The target was the flagellar assembly factor FliW from Nautilia: MKFKVKKPIPGFENVEEVELSKVDDTIAVLKDGEGRVLFSLINPFALREYSFDVPSDVKALLNINENSKIEVYNNIVMKEPVTESIVNFKAPFLFNLDNQTCAQVILENETFEKMGEFLN

The starting binder was a nanobody (VHH): DVQLVESGGGLVQPGGSLRLSCAASGDISHILTMGWYRQAPGKQRELVATINALGHTSYADSVKGRFTISRDNAKNTVYLQMNSLRPEDTAVYYCNAVKLRDPRYLVDYWGQGTLVTVSS

Residues are numbered sequentially along each chain, not by an antibody scheme. All structures and binding outcomes were predicted from modeled complexes, not measured.

The site on FliW combined hydrophobic residues, including Val23, Ile27, Val29, Val37, Ile42, Met78 and Met115, with charged ones such as Asp24, Asp25 and Glu80. All three binding loops of the nanobody reached it. CDR1 lay against the target's Val23 and Met78, CDR2 hydrogen-bonded to its Asp24 and Thr26, and CDR3 met its Val29, Arg36 and Val37.

## Variant 1

Changing Leu32 to Asp in CDR1 and Leu106 to Tyr in CDR3 impaired predicted binding. Leu32 had rested against the target's Val23 and Met78, and Leu106 against its Val29. The variant could not be placed reliably on FliW. A charge among nonpolar groups or a bulky ring could each have been responsible.

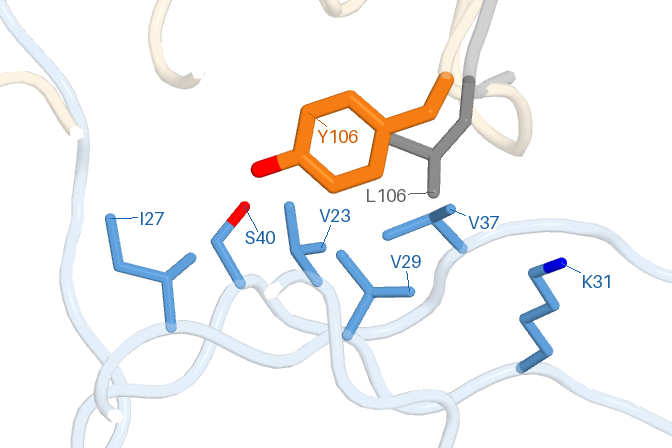
Leu106 to Tyr, overlaid on the earlier design's pose near target Val23, Val29 and Val37, with the old side chain gray, the new one orange and target residues blue. Dashes in these pictures mark polar contacts in a single prediction; the discussion ignores those that don't recur across predictions.

## Variant 2

Mutating Leu100 to Trp in CDR3 made predicted binding weaker. The leucine had packed against the target's Val37, whereas tryptophan gave no dependable binding arrangement. Its large, rigid ring may not have fitted the available space.

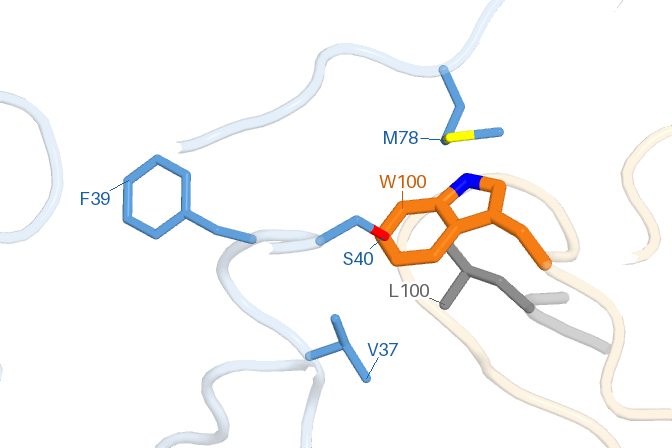
Leu100 to Trp, with target Val37, Phe39 and Ser40.

## Variant 3

Relative to the starting design, Ala53 to Met in CDR2 gave a better predicted binder. Alanine had only grazed the target's Ile27, Met78 and Val82, but methionine packed against all three. The binder's Leu54 also gained contact with target Leu47. A longer, flexible nonpolar side chain apparently filled an underused hydrophobic space, and Met53 was carried forward.

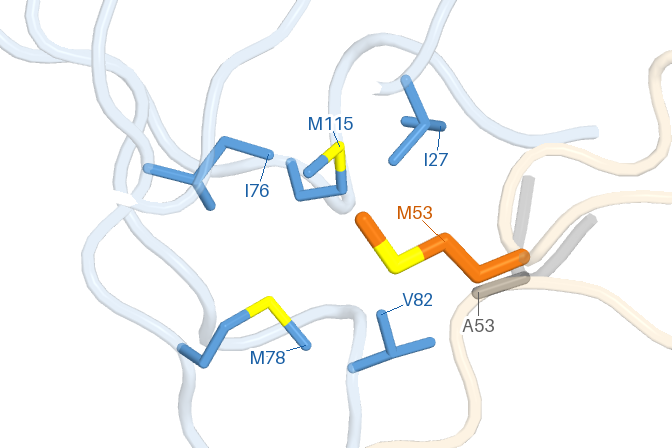
Ala53 to Met, with target Ile27, Met78 and Val82.

## Variant 4

Swapping Leu100 to Arg left a much weaker predicted binder than the best design so far. No reliable pose emerged. Arginine is long and charged, and was probably a poor substitute for leucine against the target's nonpolar Val37.

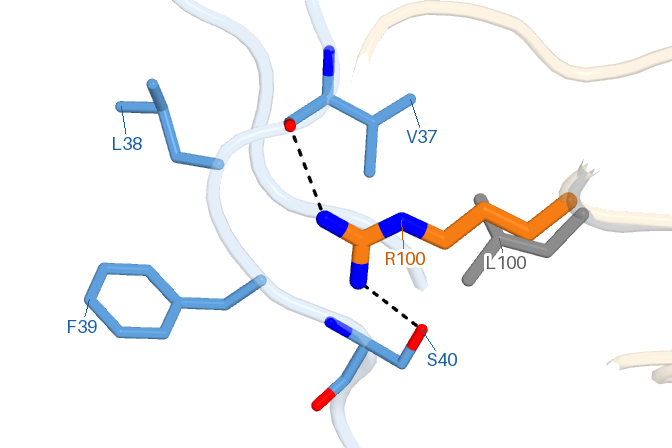
Leu100 to Arg, with target Val37, Leu38 and Phe39.

## Variant 5

The Leu100 to Phe variant had sharply lower predicted affinity, and its placement was again uncertain. Phenylalanine is hydrophobic like leucine, so that property alone was not enough. Together with tryptophan and arginine, it suggested that the space beside target Val37 suited a compact, branched side chain.

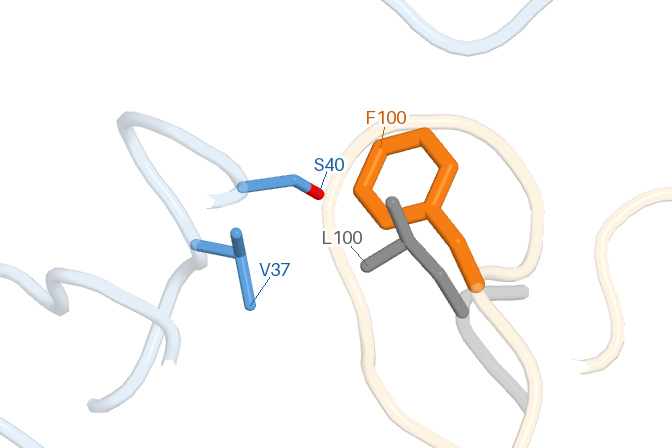
Leu100 to Phe, with target Val37 and Ser40.

## Variant 6

Introduced together, Met53 to Gln and Leu106 to Met were a large setback for predicted binding. No convincing complex formed in the model. Glutamine would have brought a polar amide to the target's Ile27, Met78 and Val82, while methionine changed the shape presented to its Val29. The two effects could not be separated.

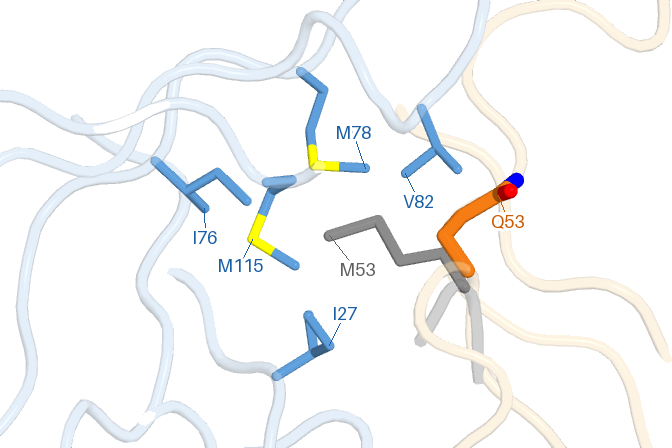
Met53 to Gln, with target Ile27, Met78 and Val82.

## Variant 7

With Ser29 to His and Leu32 to Ser, both in CDR1, predicted binding was severely impaired. Ser29 had touched the target's Glu80, and Leu32 its Val23, Ile27 and Met78, but the variant had no trustworthy pose. Both variants that made position 32 polar had now fared poorly, although each carried a second mutation.

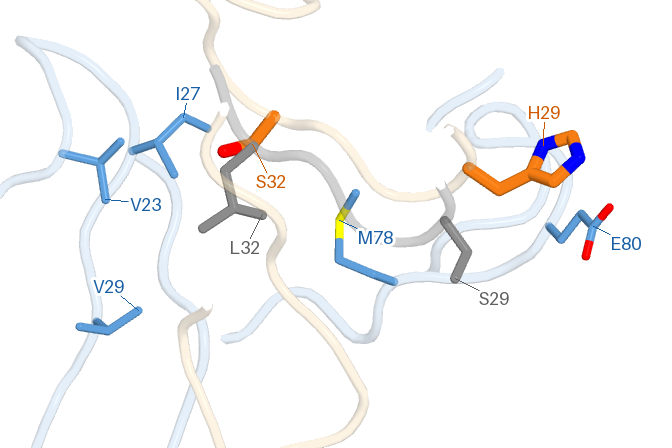
Ser29 to His and Leu32 to Ser, with target Val23, Ile27, Met78 and Glu80.

## Variant 8

Changing Leu106 to Lys weakened predicted binding. Lysine still packed against the target's Val29, as leucine had, but it brought a positive charge close to target Lys31. Repulsion between the two probably made the retained contact less favorable.

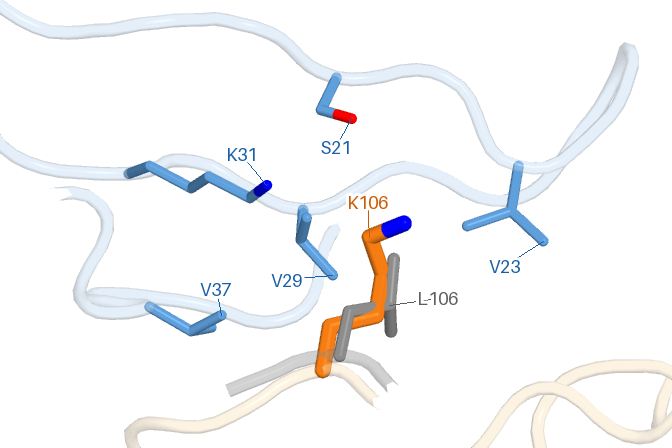
Leu106 to Lys, with target Val29 and Lys31.

## Variant 9

Pro103 to Leu in CDR3 gave a better predicted binder than the best design so far. Both residues merely brushed the target's Val37, so direct contact did not explain the gain. Elsewhere, the binder's Leu54 formed a backbone hydrogen bond with target Asn120 and lost contact with Leu47. Removing proline's backbone constraint may have let the binder settle differently. Leu103 was kept alongside Met53.

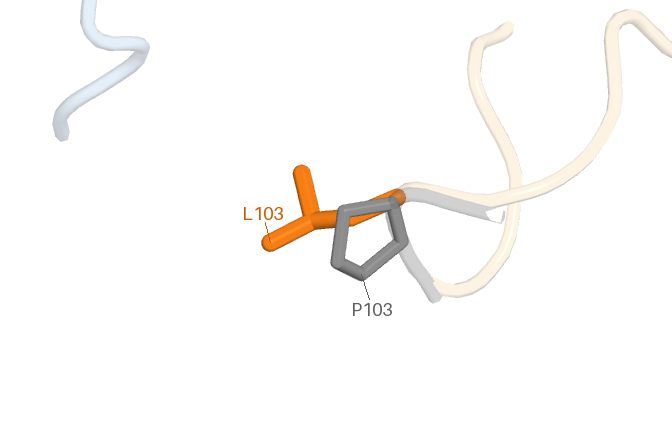
Pro103 to Leu, with no target residue close enough to be drawn.

## Variant 10

Swapping His30 to Phe in CDR1 and Ser58 to Glu in CDR2 produced a stronger predicted binder. Histidine had contacted the target's Met78 and Glu80, with a backbone hydrogen bond to the latter. Phenylalanine lost that bond but extended its packing to target Lys79.

Ser58 had made no lasting contact, whereas glutamate lay against the target's Asp24 and Asp25 and hydrogen-bonded to the Asp25 backbone, despite their shared negative charge. The binder's Leu54 also regained target Leu47. Neither mutation could be credited alone, and both were carried forward.

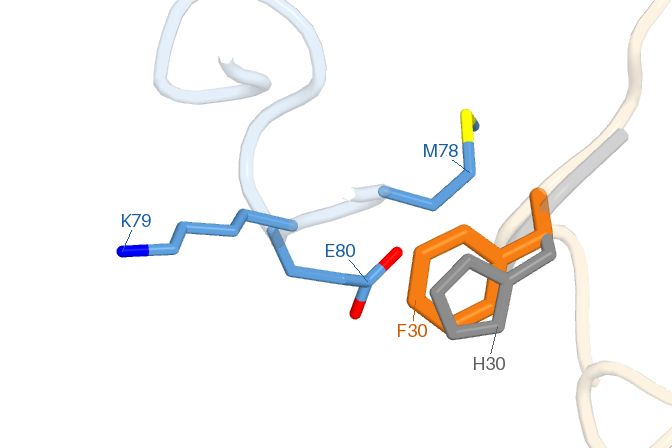
His30 to Phe, with target Met78, Lys79 and Glu80.

## Variant 11

The Arg104 to Thr variant, in CDR3, roughly preserved predicted affinity. Threonine kept the backbone hydrogen bond to the target's Val37 and added contact with its Arg36. A bond between two backbones needs no particular side chain, which probably explained the tolerance. Arg104 was retained.

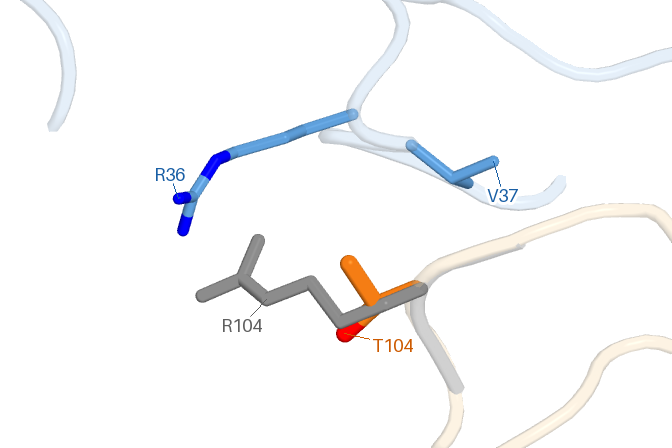
Arg104 to Thr, with target Arg36 and Val37.

## Variant 12

Phe30 to Glu was a major setback for predicted binding. The ring had covered the target's Met78, Lys79 and Glu80, and without it the model found no reliable placement. Glutamate offered less nonpolar surface and may also have been repelled by target Glu80.

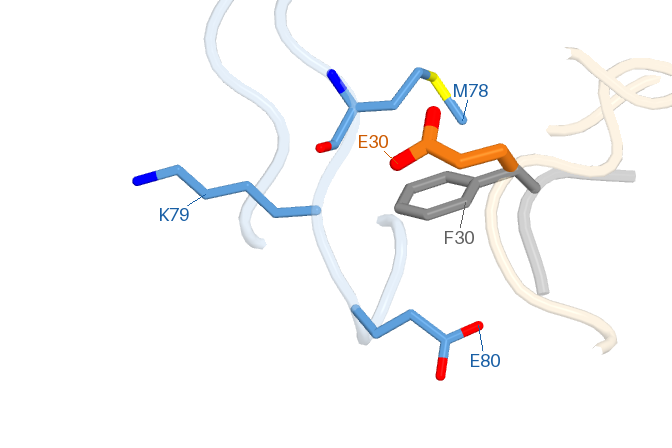
Phe30 to Glu, with target Met78, Lys79 and Glu80.

## Variant 13

Combining Phe30 to Leu with Tyr105 to Phe in CDR3 greatly impaired predicted binding. Leucine kept contact with the target's Met78 and Glu80 and made a backbone hydrogen bond to Glu80, but no longer reached Lys79. Phe105 rested on target Arg36 as tyrosine had, while the binder's Leu54 lost target Ile42. These modest changes did not fully explain so large a drop, and either mutation could have contributed.

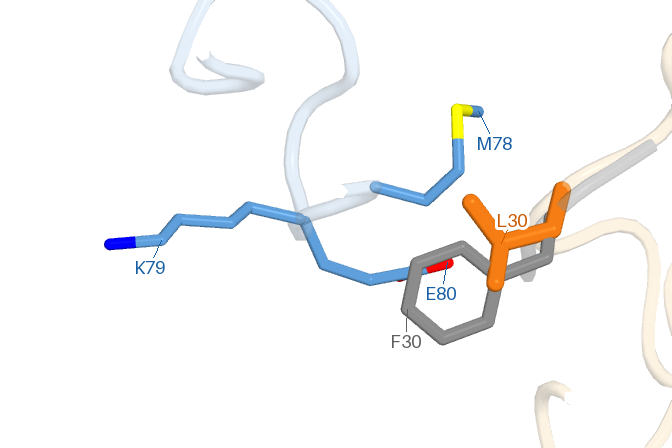
Phe30 to Leu, with target Met78, Lys79 and Glu80.

## Variant 14

Mutating Phe30 to Ala made predicted binding weaker. Alanine formed a backbone hydrogen bond to the target's Glu80 but gave up the packing on Met78, Lys79 and Glu80. Because this mutation stood alone and added no charge, it suggested that the ring's broad contact was worth more than that bond.

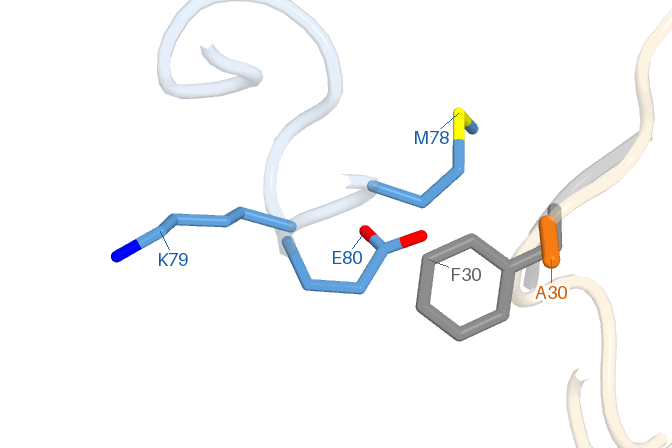
Phe30 to Ala, with target Met78, Lys79 and Glu80.

## Variant 15

Compared with the best design so far, Thr33 to Ala in CDR1 gave a roughly equivalent predicted binder. Threonine had packed on the target's Val23, which alanine only skimmed, and the binder's Leu32 lost its contact with Val23 too. These contacts apparently contributed little in this design. Thr33 was retained.

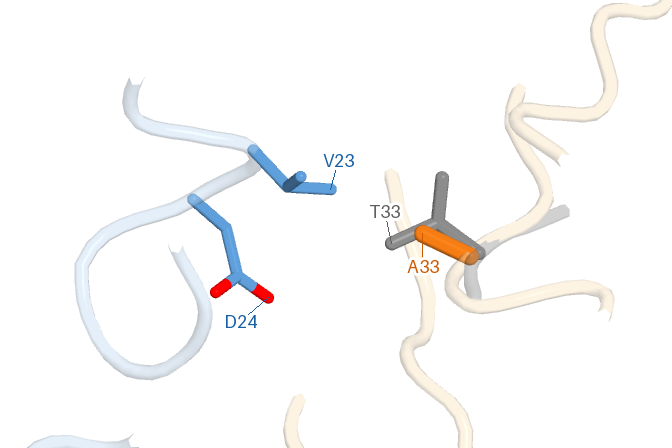
Thr33 to Ala, with target Val23 and Asp24.

## Variant 16

Swapping Ser29 to Ala left an about equally good predicted binder. Alanine sat more closely against the target's Glu80, which serine by now scarcely reached. Either small side chain seemed acceptable, and Ser29 stayed.

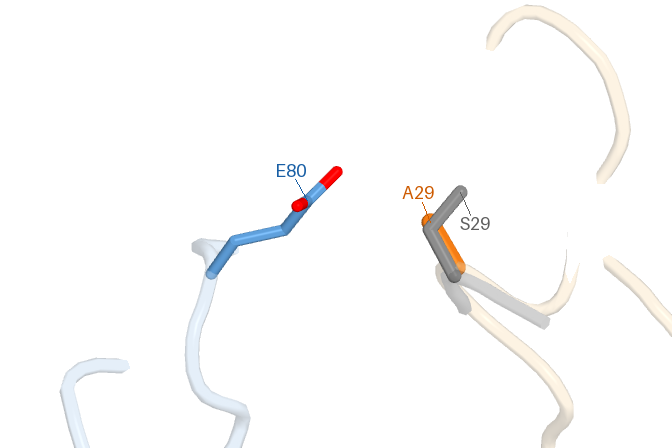
Ser29 to Ala, with target Glu80.

## The final design

The best design overall was variant 10, carrying His30 to Phe, Ala53 to Met, Ser58 to Glu and Pro103 to Leu. Its predicted binding was far better than that of the starting nanobody, although the modeled interface was only moderately certain.

Its sequence was: DVQLVESGGGLVQPGGSLRLSCAASGDISFILTMGWYRQAPGKQRELVATINMLGHTEYADSVKGRFTISRDNAKNTVYLQMNSLRPEDTAVYYCNAVKLRDLRYLVDYWGQGTLVTVSS

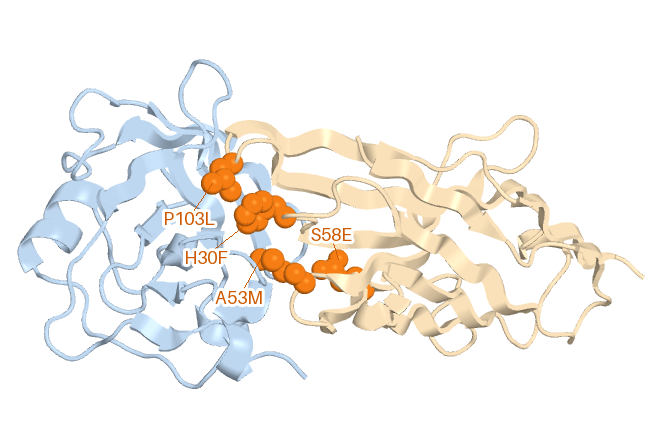
The final complex, with the target pale blue, the binder pale orange and the mutated side chains as orange spheres.

The predictions favored nonpolar side chains shaped to each part of FliW. In CDR2, flexible Met53 lay against target Ile27, Met78, Val82 and Met115, and Leu54 against target Ile42, Leu47, Met115 and Leu119. In CDR1, aromatic Phe30 covered target Met78 to Glu80. In CDR3, leucines suited position 100, beside target Val37, and position 106, beside target Val23 and Val29. Leucine was also preferred to proline at 103, probably for indirect reasons.

Hydrogen bonds completed the interface, from the binder's Asn52, His56 and Glu58 to target Asp24, Thr26 and Asp25, respectively, and from the backbone at 104 to target Val37, though the value of each was not isolated. Binder positions 29, 33 and 104 tolerated the smaller residues tried.

The predictions argued against aromatic rings or arginine at binder position 100, a positive charge at 106, and a small or acidic residue at 30. Polar residues at 32 and 53 also appeared best avoided, although that evidence came only from paired mutations.